# Shaping a nanobody interface with a MarR family regulator

An exposed aspartate, met by two nanobody loops at once, marked one end of the binding site on the target, a DNA-binding MarR family transcriptional regulator from Catenuloplanes. All structures were computer models, and the effects on binding were predicted from them rather than measured.

Target sequence: MTEKTGEPASDAQILGRVASALRRADLAMLAVKERPLRKLGTSGSLYAVLVNLHVKPGQTAAELARVVGVTPQAIQPLVSKLVERGWVERRSHARHAGIQELHLTDEGLRETGRADRVMAHLDDHLRTSLGPADYDRLADLLGRVVDHLADWSPPADA

Starting nanobody: QVQLQESGGGLVQAGGSLRLSCAASERIFHNRPLGWFRQAPGREREFLAQISRLFGRTYYAESVKDRTTISRDNAKNTVYLEMNNLNADDTGIYFCAASYGGRMTSADRAHYWGQGTQVTVSS

The predicted pose of the binder on its target:
């Protein structure tokens, strides 16, 4: 049952916006994956850090904050927790004293792989439910959205 | 700025092997599926292989899967194609490609292209 009562005369336009649909889809996926991830000792936020270090090893905490979409203050406890568990380690930056690069340890790589198998199973479910053609088109459209956001500027006075 | 750059082409003997490299820009390498196509003389670009950014999940065109390996090195932003038991039909231009996010089952699904590297198989 879609709720309509109690919203401002807002209108299907706000709810029909792509940005709103993306938010709803992301929240739905987060809701279904949190319990399985928690059973593996991780979470959506911890998984995001681990996956980004797998894809691009040697990032700084500041770089991770940006790609994960959290503040510099919010990334530090996530990194500290992973370091404490022995899944992430800090290494000295080759060119900038006082800057530390972050890397998955061997255990971190294995644990990220275990969590990724849960995510891959969810992804396979989506691909099957939508059909391969629609799934791949959706993935392409989402990638295009990301690319075209670099062209957007806020209106003057915003 | 060059987003995808192939290397490693050249003359190869029939029965031999090739190893091609594709250096990708940081943005493409970390955010897009990457793969390889080839174009034989007089033919359309043909999908060969793709590798995902996460955990290197791969898939291959059926015609080449038994002798082809795609791999990636996340530290070097590089994707590789190895193909064994080459024959004259493998002669062509080999392209590195990426999509916005979907699988590249055909050339119209690839949205980023390198300039290509020539591979010539001689007897």
């Amino acid at each position: 049952m879609t709720e309509k009562t109690g919203e401002p005369a807002s209108d299907a336009q706000i709810l029909g916006r792509v940005a709103s649909a993306l938010r709803r889809a992301d929240l739905a996926m987060l809701a279904v994956k949190e319990r399985p991830l928690r059973k593996l000792g991780t979470s959506g936020s911890l998984y995001a850090v681990l996956v980004n270090l797998h894809v691009k090893p040697g990032q700084t905490a500041a770089e991770l904050a940006r790609v994960v979409g959290v503040t510099p203050q919010a990334i530090q406890p996530l990194v500290s927790k992973l370091v404490e568990r022995g899944w992430v380690e800090r290494r000295s930056h080759a060119r900038h004293a006082g800057i530390q690069e972050l890397h998955l340890t061997d255990e971190g790589l294995r644990e990220t792989g275990r969590a990724d198998r849960v995510m891959a199973h969810l992804d396979d479910h989506l691909r099957t439910s939508l059909g391969p053609a629609d799934y791949d088109r959706l993935a392409d459209l989402l990638g295009r959205v990301v690319d075209h956001l670099a062209d957007w500027s806020p209106p003057a006075d915003a | 700025q060059v987003q995808l750059q192939e290397s490693g082409g050249g003359l190869v003997q029939a029965g031999g092997s090739l190893r091609l490299s594709c250096a990708a820009s940081e943005r493409i390498f970390h955010n897009r599926p990457l793969g390889w196509f080839r174009q034989a003389p007089g033919r359309e670009r043909e999908f060969l292989a793709q590798i995902s950014r996460l955990f290197g999940r791969t898939y291959y065109a059926e015609s080449v899967k038994d002798r082809t390996t795609i791999s990636r090195d996340n530290a070097k932003n590089t994707v590789y194609l190895e193909m064994n038991n080459l024959n004259a039909d493998d002669t062509g231009i080999y392209f590195c490609a990426a999509s916005y996010g979907g699988r590249m089952t055909s050339a119209d699904r690839a949205h980023y292209w390198g300039q290509g590297t020539q591979v010539t198989v001689s007897s």

Residues are numbered sequentially along each chain, not by an antibody scheme. The aspartate, target D147, initially met binder R32 in CDR1 and Y100 and Y112 in CDR3, while CDR2 lay against target H54 and D116. Each candidate was built from, and compared with, the best design so far, called the parent sequence.

## 1. R32->E + R53->F

With R32->E + R53->F, the nanobody was expected to be a far weaker binder. Binder R32 had formed a salt bridge with target D147, whereas R53 only grazed target H54 and V55. The candidate could not be placed reliably. Repulsion between glutamate and D147 was plausible, though neither edit was isolated.

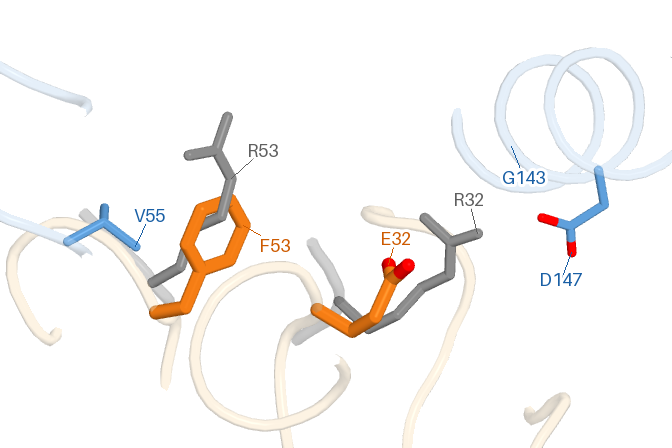
R32->E and R53->F near target V55, G143 and D147, with old side chains gray, new ones orange and target residues blue. The close-ups each come from a single predicted structure, whose polar contacts are dashed; the text goes by what most predictions agree on, which may be fewer bonds.

## 2. L54->I + Y112->D

L54->I + Y112->D left predicted binding about unchanged and was not kept. Binder position 54 gave up its packing against target V51, and position 112 its hydrogen bond to target D147. Other contacts, including the binder's R32 salt bridge, also disappeared, but gains such as a hydrogen bond from binder H111 to target D140 may have compensated.

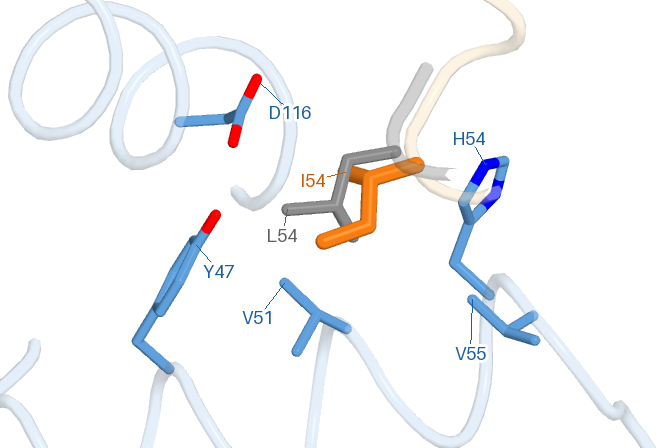
L54->I beside target Y47, V51, H54, V55 and D116.

## 3. H30->Y + L34->M + R53->P + R103->Q

The candidate carrying H30->Y + L34->M + R53->P + R103->Q was expected to be a far stronger binder and became the parent sequence. Binder Y30 still lay against target V55 and K56, but hydrogen-bonded to N52 instead of the V55 backbone. Binder Q103 rested on target D136 and removed a positive charge from beside target R127. Binder M34 made no lasting contact and P53 remained marginal, while F55 gained packing against target L109. No single edit could be credited.

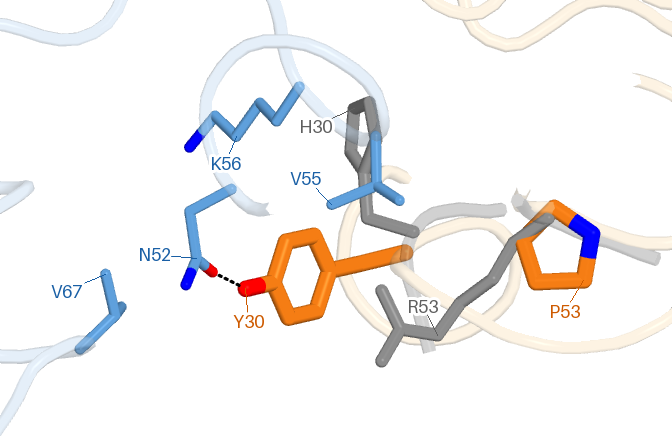
H30->Y and R53->P with target N52, V55, K56 and V67.

## 4. F55->Y + G101->H + G102->N + Y112->R

A much weaker binder was expected from F55->Y + G101->H + G102->N + Y112->R. Binder F55 had nestled among target H54, L109, T112, G113 and D116, both glycines had hydrogen-bonded through their backbones to target D140, and binder Y112 had bonded to target D147. No dependable complex emerged, perhaps because larger side chains crowded these close approaches.

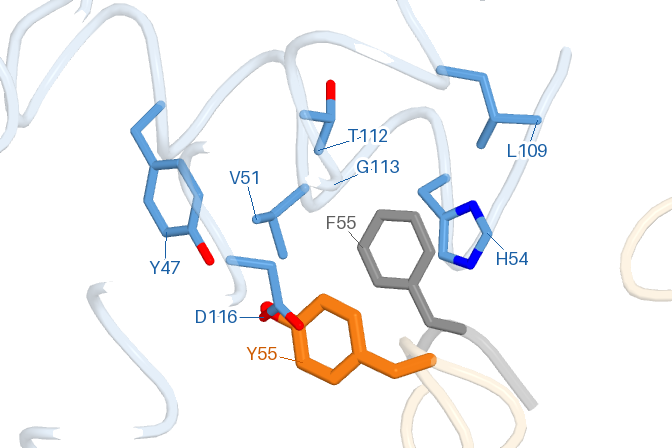
F55->Y, laid onto the earlier design's pose, among target H54, L109, T112, G113 and D116.

## 5. R32->H + P53->T + F55->L + G101->K

R32->H + P53->T + F55->L + G101->K was expected to give a far weaker binder. Its position on the target was uncertain. Histidine, shorter and mostly neutral, probably could not maintain the salt bridge to target D147, and leucine would cover less of the patch beneath binder F55.

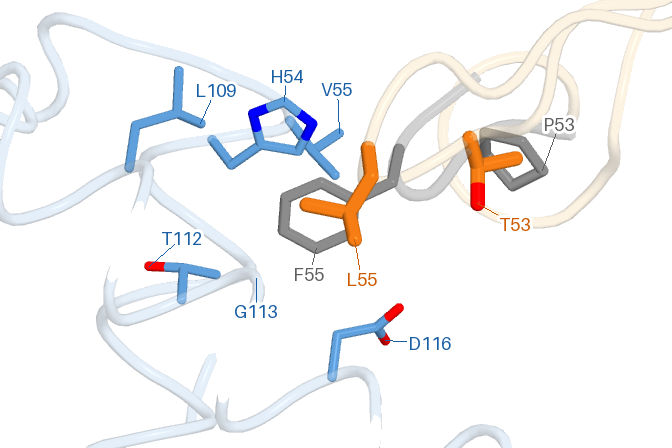
F55->L and P53->T near target H54, V55, L109 and D116.

## 6. Y30->N + Y100->F

After Y30->N + Y100->F, the expectation was a much weaker binder. Binder Y30 had engaged target N52, V55 and K56, and binder Y100 had lain along target D140, G143, R144 and D147. Without a credible binding geometry, losing a ring at one position could not be separated from losing a hydroxyl at the other.

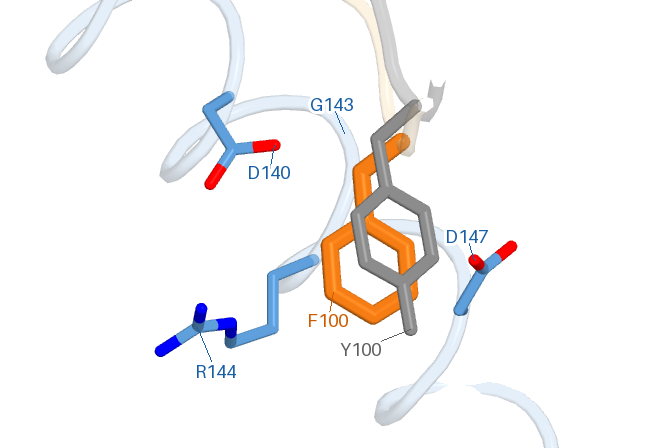
Y100->F against target D140, G143, R144 and D147.

## 7. S99->P + Q103->R

S99->P + Q103->R was expected to yield a stronger binder, and both edits entered the parent sequence. Binder position 99 lost its faint contact with target D140. The restored binder R103 packed against target R127, despite their like charges, where glutamine had met target D136. These contacts did not explain the gain, although proline may have stiffened CDR3 in a useful shape.

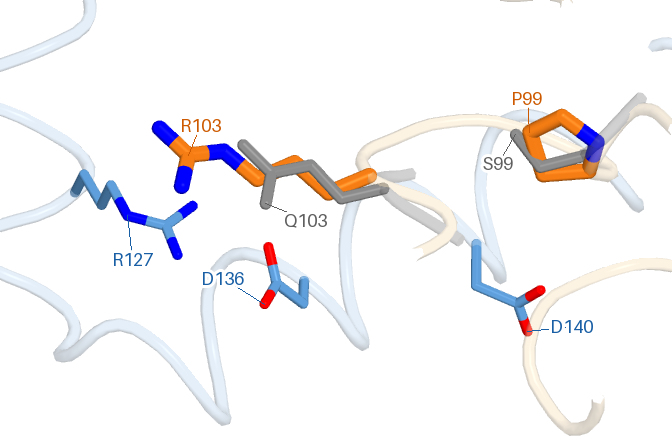
S99->P and Q103->R with target R127, D136 and D140.

## 8. E26->D + F55->Y + Y100->T + Y112->E

The combination E26->D + F55->Y + Y100->T + Y112->E was expected to be a far weaker binder. No trustworthy arrangement was found. Shortening binder E26 could have strained its salt bridge with target K56, and glutamate at binder position 112 put an acid where tyrosine had bonded to target D147. The packing rings of binder F55 and Y100 were also altered or removed.

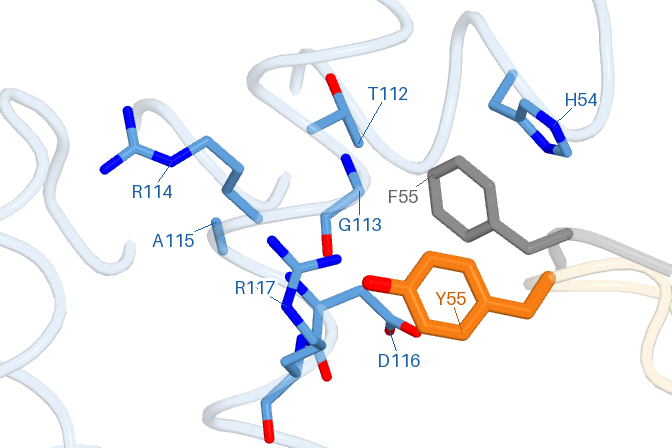
F55->Y, laid onto the earlier design's pose, beside target H54, T112, G113 and D116.

## 9. Y100->R + R103->T

Y100->R + R103->T produced what was expected to be a much weaker binder. Binder R100 formed a salt bridge with target D147 but sat near the positive target R144, and the bridge from binder R32 was lost. Binder T103 exchanged contact with target R127 for a hydrogen bond to D136. The new polar contacts apparently did not repay these costs.

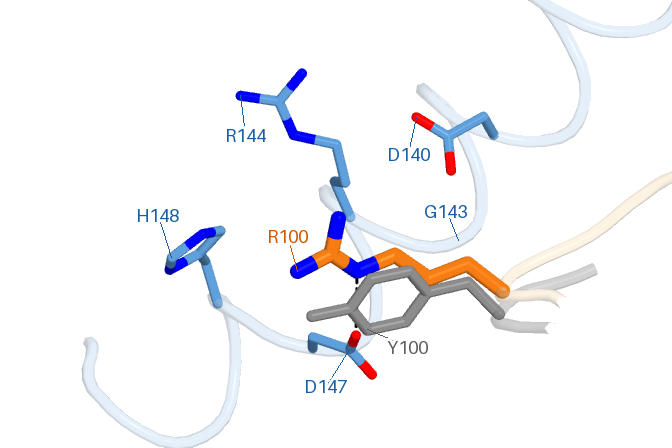
Y100->R near target G143, R144, D147 and H148.

## 10. R109->N + Y112->R

A weaker binder was expected from R109->N + Y112->R. Binder R112 turned the hydrogen bond with target D147 into a salt bridge, while binder N109 lost marginal contacts. Despite some gains elsewhere, binder L54 stopped packing against target D116 and binder N74 lost its bond to the target H54 backbone, suggesting a shift across the interface.

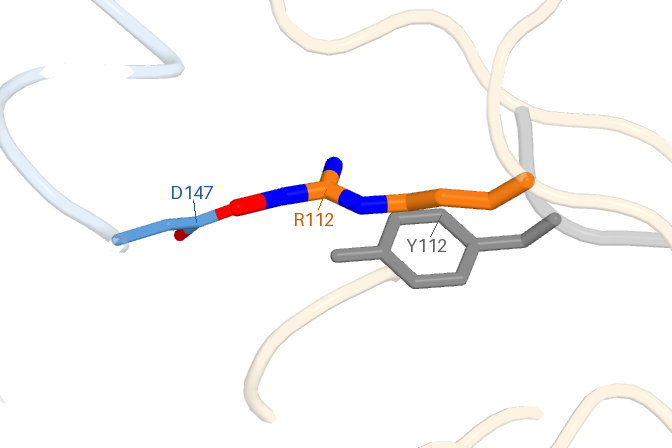
Y112->R beside target D147.

## 11. N31->L + G101->V

With N31->L + G101->V, the candidate was expected to be a far weaker binder. Binder N31 had only brushed target V55, as G101 had target A139, D140 and G143. The model found no convincing placement, possibly because branched valine suited the loop's backbone less well than glycine.

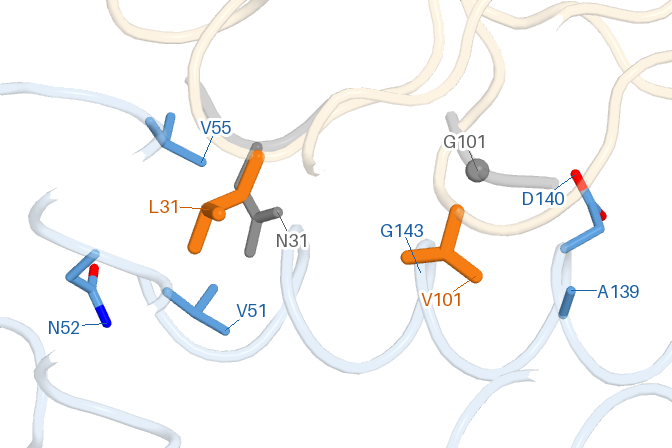
N31->L and G101->V with target V55, A139, D140 and G143.

## 12. Y30->N + F55->W + G101->S + R109->G

Y30->N + F55->W + G101->S + R109->G was expected to make a much weaker binder. The complex was too uncertain to interpret. Asparagine removed the ring that had covered target V55 and K56, and tryptophan may have been too large for the patch around target G113.

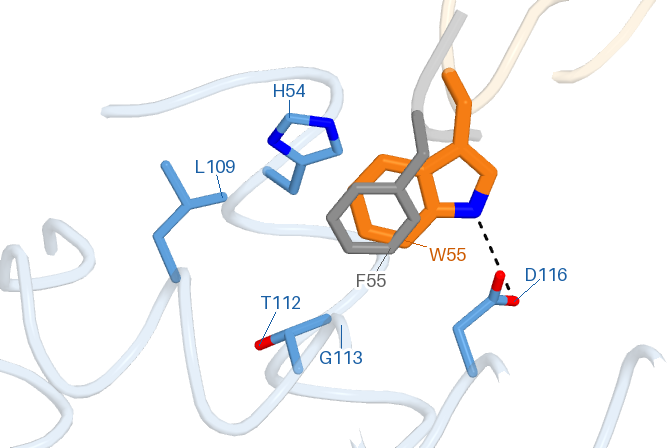
F55->W among target H54, L109, T112, G113 and D116.

## 13. R57->H + G101->M

For R57->H + G101->M, the prediction was a far weaker binder. Binder H57 lost the arginine's salt bridge to target D116, and binder L54 no longer packed there. Binder M101 gained packing against target A139, which apparently failed to offset the lost charge pair or carried its own cost.

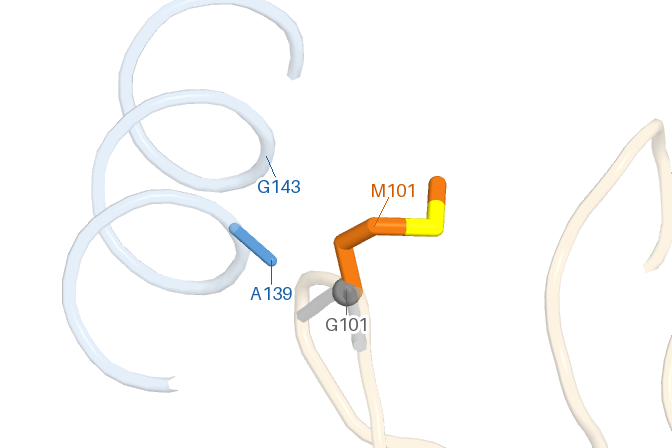
G101->M next to target A139 and G143.

## 14. R32->K + R57->H + Y100->H + G101->H

A far weaker binder was likewise expected from R32->K + R57->H + Y100->H + G101->H. The edits replaced the arginines that paired with target D147 and D116, along with two residues facing target G143. With no reliable docking, their shares of the loss remained unknown.

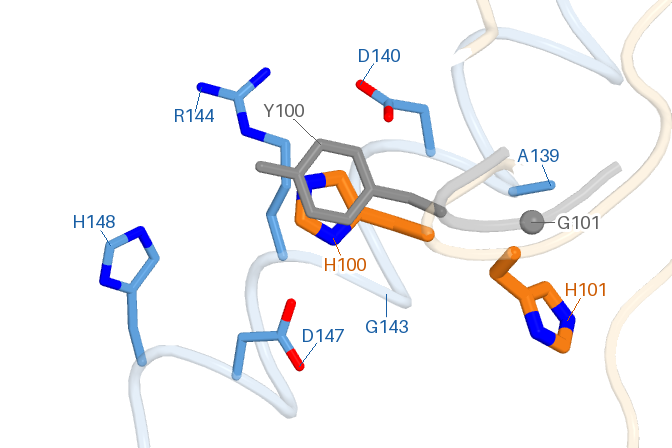
Y100->H and G101->H along target D140, G143, R144 and D147.

## 15. Y100->F + G101->L + R109->M + Y112->L

Y100->F + G101->L + R109->M + Y112->L was expected to result in a much weaker binder. Its binding mode was unresolved. Leucine could not reproduce the hydrogen bond from binder Y112 to target D147, and a more hydrophobic CDR3 probably suited this charged helix poorly.

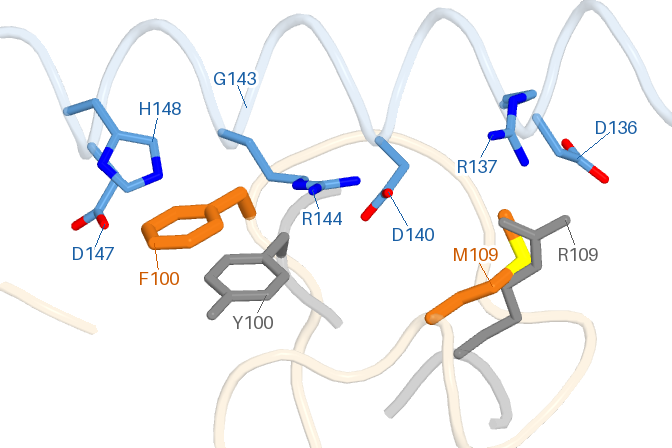
Y100->F and R109->M with target D136, R137, D140, R144 and D147.

## The resulting design and the target's preferences

Candidate 7 was the best overall and was expected to be a far stronger binder than the start, with moderate confidence in its modelled interface. It carried H30->Y + L34->M + R53->P + S99->P, position 103 having returned to arginine.

Final sequence: QVQLQESGGGLVQAGGSLRLSCAASERIFYNRPMGWFRQAPGREREFLAQISPLFGRTYYAESVKDRTTISRDNAKNTVYLEMNNLNADDTGIYFCAAPYGGRMTSADRAHYWGQGTQVTVSS

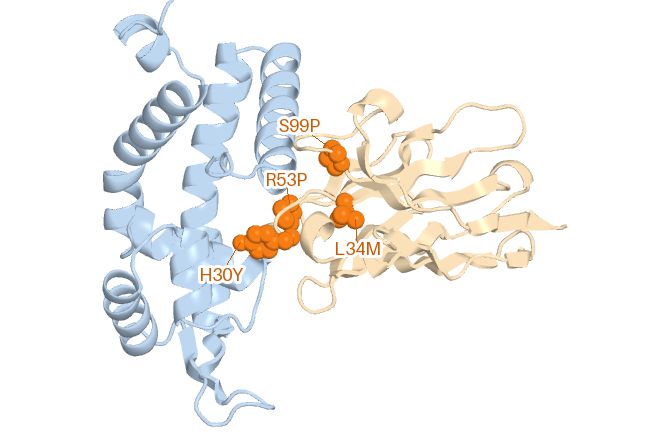
The final complex, with the target pale blue, the binder pale orange and side chains that differ from the start as orange spheres.

The predictions favored three aromatic binder residues: Y30 against target N52, V55 and K56, F55 on the patch around target H54 and G113, and Y100 along target G143, R144 and D147. Around them, they favored complementary charges, with binder E26, R32 and R57 paired with target K56, D147 and D116 respectively, and a hydrogen bond from binder Y112 to D147. Prolines at binder positions 53 and 99 accompanied the gains while making little contact.

The predictions disfavored candidates that replaced those three rings or the two paired arginines, added a side chain at binder G101, or brought a new arginine to target D147. Because every candidate combined edits, these preferences for individual positions remained inferences.